Student: How does a binder grip a surface that combines strand backbone, scattered hydrophobic side chains and a loop rich in acidic residues? That is the problem at this site on thioredoxin domain-containing protein 17 from Hexacorallia.

The target sequence is: MAAEQKPTQLQVEGLQNLETTIQENADEKRKFVMFIGAIDETGDSWCPDCRDAEPVVEKGLNSAPSDSVFILVVVGDRPTWKDPNNEFRTGKYKLTGIPTLVEIGTQKRLGPDECKKQDLVDMFFKD

The starting minibinder, 74 residues long, is: QIKLYMSEKDIKDTEKEFIKKIKELKGDKNLGLQDDWALRLLMKSFKKNHPGQGKEYYKQAFKIAKRLIKIYLN

Modelled complex:
Amino acid sequence: MAAEQKPTQLQVEGLQNLETTIQENADEKRKFVMFIGAIDETGDSWCPDCRDAEPVVEKGLNSAPSDSVFILVVVGDRPTWKDPNNEFRTGKYKLTGIPTLVEIGTQKRLGPDECKKQDLVDMFFKD
Amino acid sequence: QIKLYMSEKDIKDTEKEFIKKIKELKGDKNLGLQDDWALRLLMKSFKKNHPGQGKEYYKQAFKIAKRLIKIYLN
């Protein structure tokens, strides 16, 4: 089996830190962002859709260009996410659900139901 | 069949399993795998390989994962 090359994987919290991280990476690199809920002390997210999407996205990263960047954004615990004033709901990303996968610089977006589907996630990273 | 707590052997076996998984997640790049993402993936894999264990068993595994991630990702 051929050796797999995964993209650079980063993690940030907060909208400003996300924007700084995007700016620090070269414009020509493809950049993917996954918005996800926090985990508990056993490693489980409070968000069932996030738990289901995690292995699908991890495997899907094998389809992404090796020189791309994957940024994980932890949006918080359930009360923080459910706050209608959460910056990821009111700011530029206008999220209505998590997990959400986006490609920076495009209109491409996968919502909670799509992030659980291997073929959609694979195609998202590839194309 | 349900284990409430890890034995000494469970701890050693879990350490080997996590070290192997961390190396697989890193690949040939020494960049960028963050603690939270690694923790999620380690624990998801661990629960798949060791289903149906008690809450404290998984808390022990989580603590091991956090320790090993700090050692092997940096």

Tutor: Polar groups give up water when buried, so they generally need new partners. Every structure here is computed, and every verdict on binding comes from a predicted interface score, not a measurement. Each variant is compared with the baseline, the best design so far.

Student: What does the swap D28N do in the binder's loop after helix 1?

Tutor: It leaves the design about level by the score. D28 has no consistent partner, and the neutral asparagine only grazes target E4. This charge seems to matter little, and D28 stays.

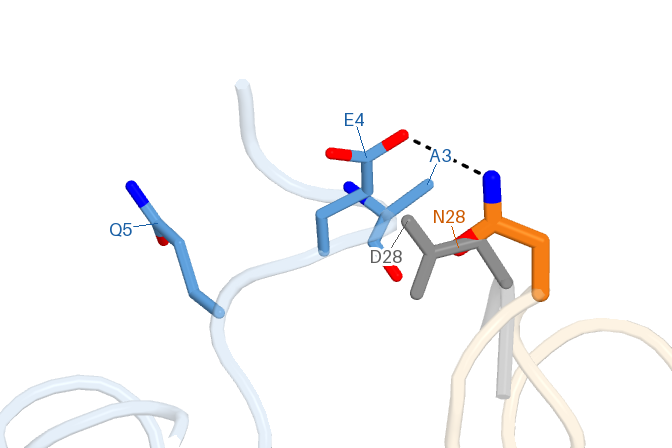
D28N is shown with the old side chain in gray, the new one in orange, and target A3, E4 and Q5 in blue. In every panel, a dashed line is a polar contact in that particular model; the text goes by what most predictions agree on, which may be fewer bonds.

Student: And K47T, in helix 2?

Tutor: That variant is expected to be a far weaker binder. K47 rests against target T42, hydrogen-bonds to its side chain and backbone, and forms a salt bridge with target D44. With threonine, the binder cannot be placed reliably. A short, neutral side chain probably cannot stand in for lysine's reach and charge.

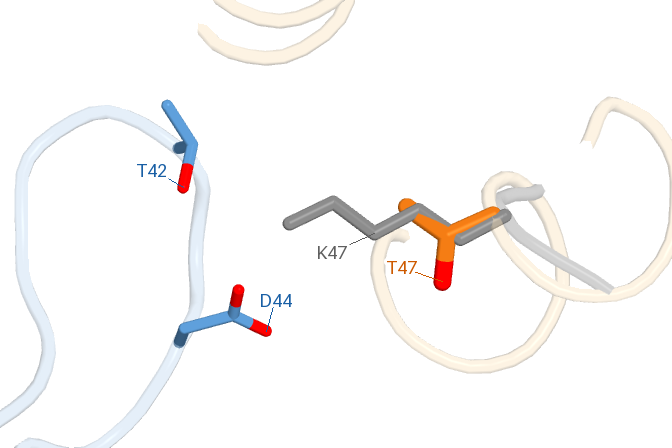
K47T is overlaid on the baseline pose beside target T42 and D44.

Student: How does R40T fare on the same helix?

Tutor: It is inferior by the score. R40 lies against target I36, I39 and E54, pairs its charge with E54, and hydrogen-bonds to the backbone of target G37. The variant's placement is uncertain, but threonine seems too small to serve this mixed polar and hydrophobic patch.

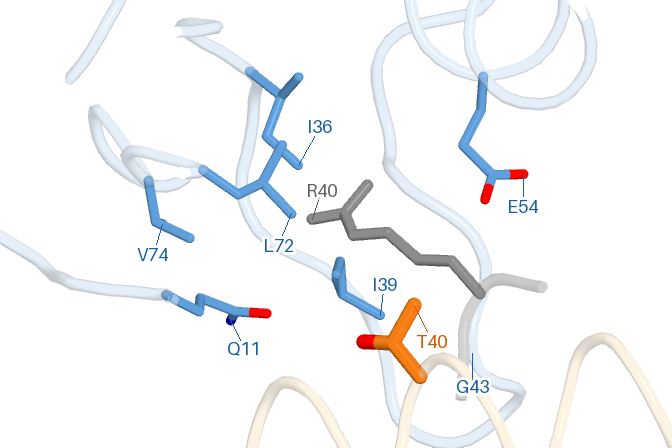
R40T appears among target Q11, I36, I39, G43, E54, L72 and V74.

Student: What about G32Y, in the binder's loop?

Tutor: Predicted binding is about the same. Glycine only brushes target T8 and Q9, while tyrosine leans on target L10. Binder K47 and K59 gain contacts with the acidic loop, but binder W37 loses target M34, E54 and V57. The gains and losses may cancel, and the swap is not kept.

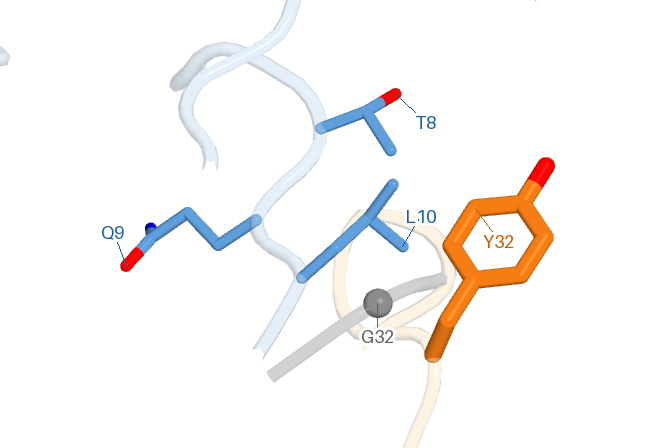
G32Y is drawn with target T8, Q9 and L10.

Student: And Q34L, further along that loop?

Tutor: The score hardly moves. Glutamine sits against target L10 and Q11, whereas leucine sits against Q9 and L10, and binder W37 loses its hydrogen bond to target Q9. Extra hydrophobicity here brings no evident benefit, so the baseline stands.

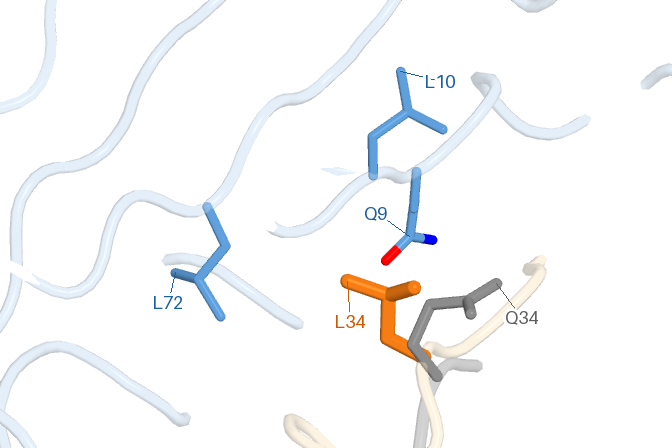
Q34L is shown near target Q9, L10 and L72, with the old binder overlaid on the new pose.

Student: What happens with L39A, in helix 2?

Tutor: It roughly ties with the baseline by the score and is not kept. Alanine gives up leucine's contact with target I39, and the binder shifts. Binder N30 gains hydrogen bonds to the backbone of target K6 and Q9, and binder L31 meets Q9, while binder Q34 and D36 lose their packing on that strand. The new contacts may offset the lost ones.

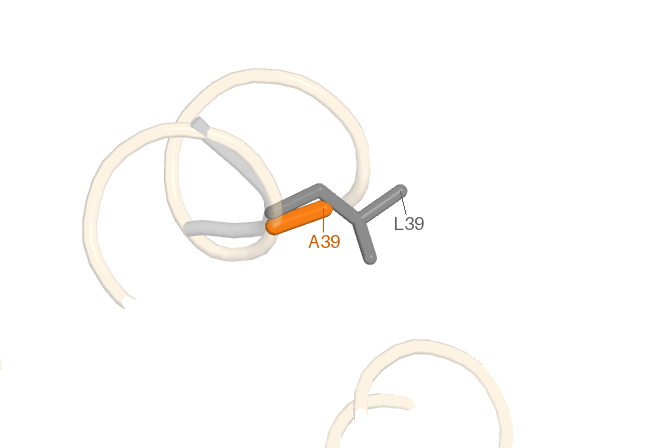
L39A is shown with the old binder overlaid on the new pose.

Student: How about L25W, in helix 1?

Tutor: A weaker binder is expected. L25 only skims target E58, and the tryptophan variant has no dependable placement. So faint a contact does not explain the loss, though the bulky ring might crowd the interface or disturb the binder's fold.

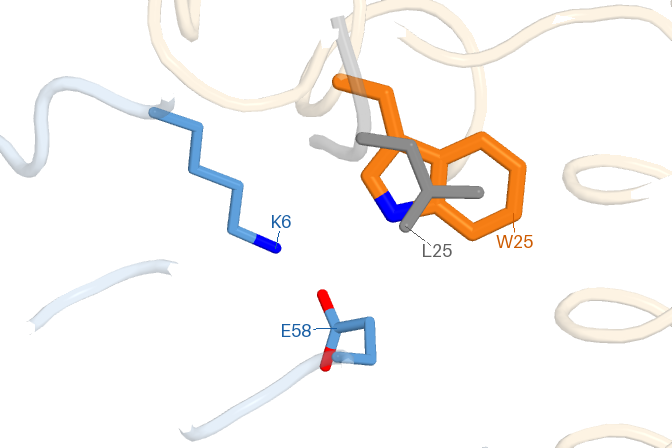
L25W is overlaid on the baseline pose near target K6 and E58.

Student: Back in helix 2, what does R40M do?

Tutor: By the score it is inferior, and its bound arrangement is uncertain. Methionine is long and could plausibly cover target I36 and I39, but cannot reproduce arginine's salt bridge to target E54 or hydrogen bond to G37. Together with R40T, this suggests that arginine's charged tip matters.

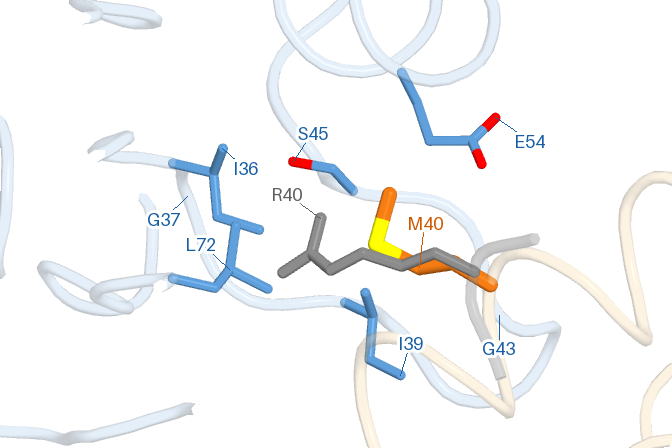
R40M appears with target I36, G37, I39, G43, S45, E54 and L72.

Student: And K59D, in helix 3?

Tutor: This is expected to be a much weaker binder. K59 lies against target E41 and forms a salt bridge with it, while the variant finds no trustworthy pose. Aspartate would put a negative charge beside the acidic loop, probably replacing attraction with repulsion.

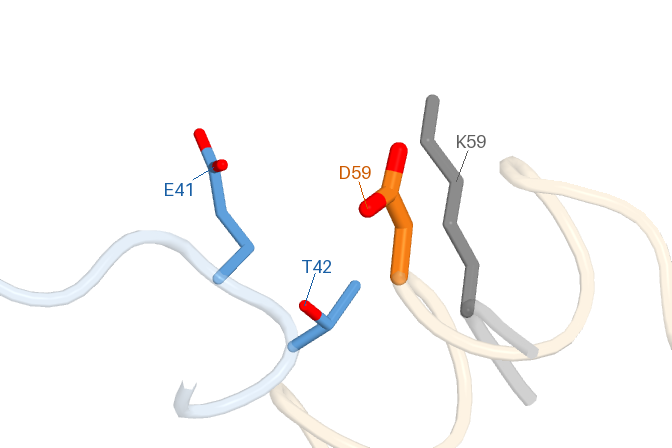
K59D is drawn beside target E41 and T42.

Student: What does K47N give in helix 2?

Tutor: It gives a design that is inferior by the score, with no reliable placement. Asparagine can form hydrogen bonds, but may not reach target T42 and has no charge to offer target D44. Both swaps here point to a need for a long, positive side chain. The starting design remains the baseline.

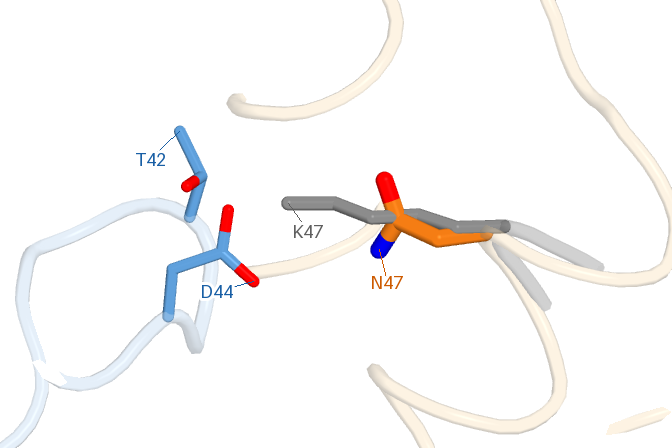
K47N is overlaid on the baseline pose with target T42 and D44.

Student: What about Q34N, in the binder's loop?

Tutor: It is expected to be a far stronger binder and becomes the baseline. Where glutamine rests on target L10 and Q11, asparagine hydrogen-bonds to the backbone of Q11. The binder shifts, its N30 pairing backbone to backbone with target Q9 and its L31 settling against Q9. Binder W37 loses its hydrogen bond to Q9 and its contact with target M34, while binder D36 leaves Q11 and approaches the like-charged target E13.

The shorter amide probably fits the strand better, offering a bond that leucine cannot. L39A gains similar contacts with target Q9 without improving, so those alone seem insufficient.

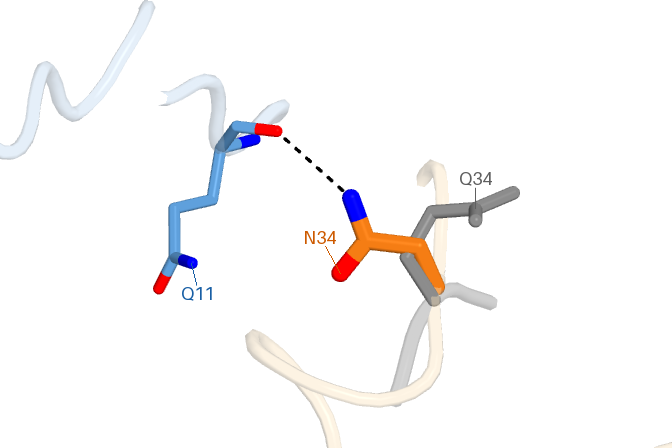
Q34N is shown beside target Q11, with the old binder overlaid on the new pose.

Student: With N34 carried forward, how does F62I do in helix 3?

Tutor: Expected binding is essentially unchanged. Phenylalanine now covers target D40, E41 and G43, and isoleucine covers E41, T42 and G43. Binder L39 gains contact with target I39 and binder K55 forms a salt bridge with target E41, while binder K59 loses target T42. Either hydrophobic side chain seems to serve, and F62 stays.

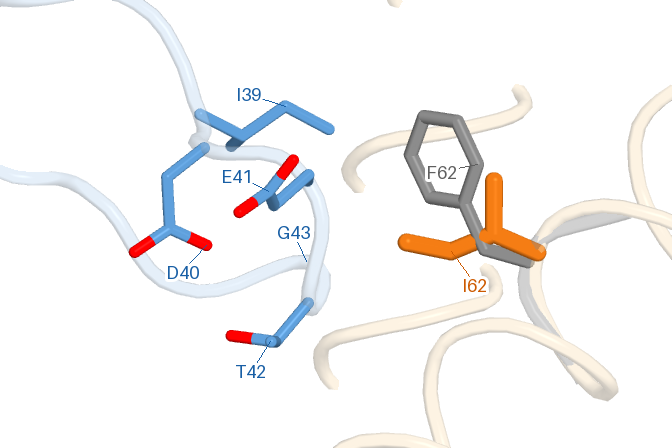
F62I appears alongside target I39, D40, E41, T42 and G43.

Student: And N30Y, in the binder's loop?

Tutor: That variant is far inferior by the score. Tyrosine presses against target Q9 in place of N30's backbone hydrogen bond, and the pose moves. Binder L31 loses Q9, and binder N34 loses its bond to target Q11. Binder D36 and W37 regain some earlier packing, which apparently cannot make up for the disrupted pairing along the strand.

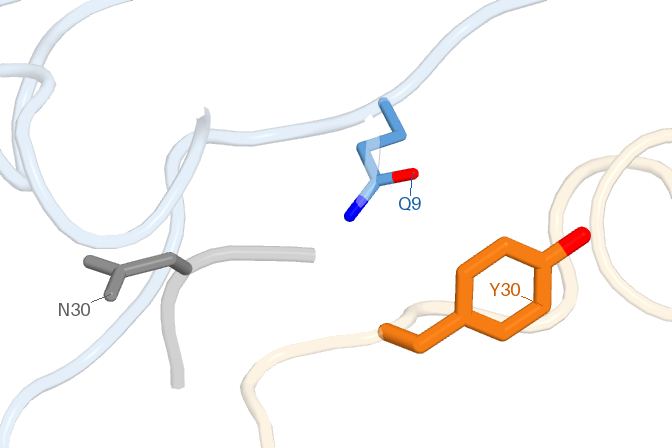
N30Y is shown at target Q9, with the old binder overlaid on the new pose.

Student: What does G32K do in the same loop?

Tutor: It is superior by the score and joins N34 in the baseline. G32 by now has a backbone hydrogen bond with target Q9. Lysine keeps it and adds packing against target T8, while binder R40 gains a hydrogen bond to target Q11. These additions may explain the gain, as K32 shows no salt bridge. G32Y belongs to a different baseline, so the two swaps are not directly comparable.

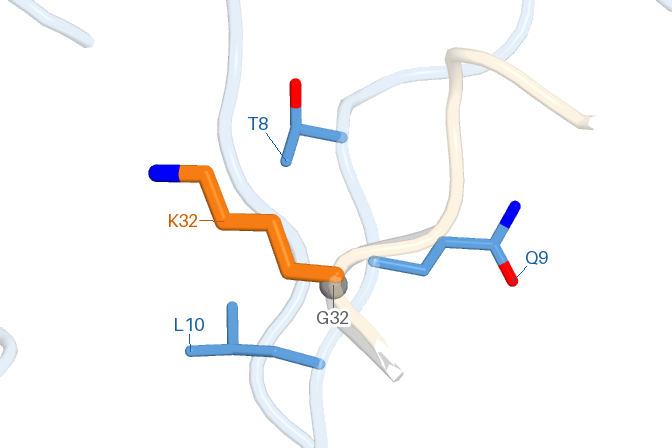
G32K is drawn with target T8, Q9 and L10.

Student: How does D13E fare in the binder's helix 1?

Tutor: It makes no real difference to the score. Neither side chain has a lasting contact with the target, and the charge is the same. The binder keeps D13.

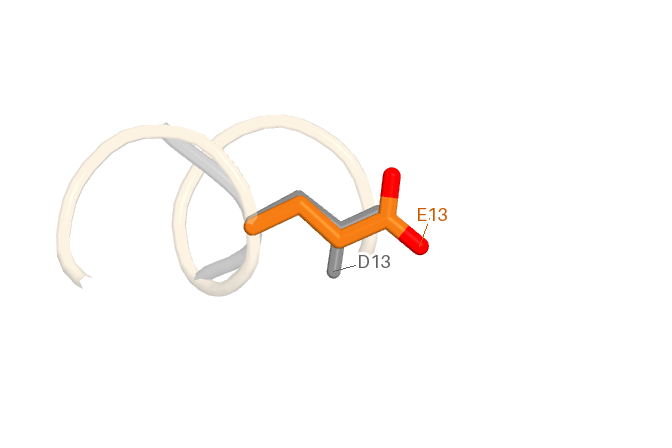
The binder's D13E swap is shown close up.

Student: And W37F, in helix 2?

Tutor: A stronger binder is expected, so this swap is carried forward. Tryptophan lies against target L10, Q11 and L72, and phenylalanine keeps those contacts while adding Q9. The smaller ring may sit more snugly against the strands. Tryptophan's hydrogen bond to target Q9 is already absent from this baseline, so losing the ring nitrogen probably costs little.

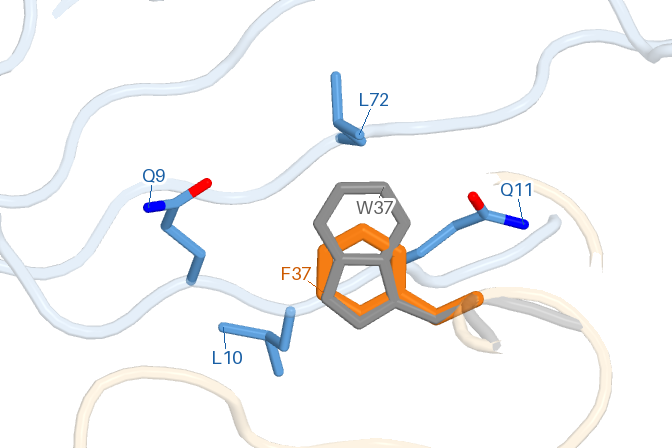
W37F appears with target Q9, L10, Q11 and L72.

Student: What about P51K, in the binder's loop between helices 2 and 3?

Tutor: It is on a par with the baseline by the score. Neither proline nor lysine consistently engages the target, so positive charge without a partner seems to add nothing. P51 stays.

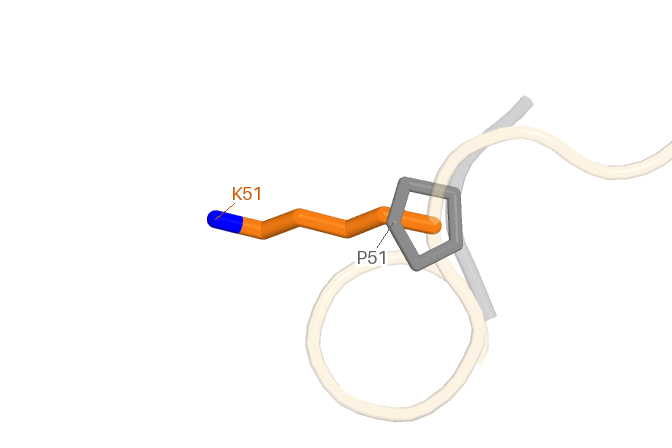
The binder's P51K swap is shown close up.

Student: Which design comes out best overall?

Tutor: The one carrying Q34N, G32K and W37F. It is expected to be a far stronger binder than the start, and its interface is predicted with confidence.

Its sequence is: QIKLYMSEKDIKDTEKEFIKKIKELKGDKNLKLNDDFALRLLMKSFKKNHPGQGKEYYKQAFKIAKRLIKIYLN

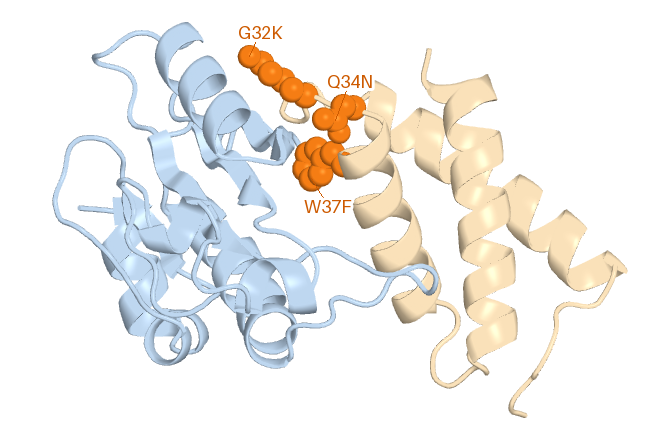
The final complex shows the target in pale blue and the binder in pale orange, with the side chains from G32K, Q34N and W37F as orange spheres.

Student: So what does this target want from a binder?

Tutor: Along the target's strand, the predictions favor a loop that supplies backbone partners. Binder N30 and K32 pair with target Q9, and the short amide of binder N34 bonds to the backbone of target Q11. Packing comes from binder L31 and K32, and from a compact aromatic ring at binder position 37 that also reaches target L72.

Around the acidic loop, they favor long, positive side chains. In the final model, binder R40 bonds to target Q11 and G37, binder K47 holds target T42 and D44, and binder K59 lies against target E41 and T42. Binder K44 forms salt bridges with target E54 and E58, though no swap tests it. Binder position 62 accepts phenylalanine or isoleucine.

The predictions argue against neutral replacements for binder R40 or K47, an acid at binder position 59, and bulky aromatics at binder positions 25 or 30.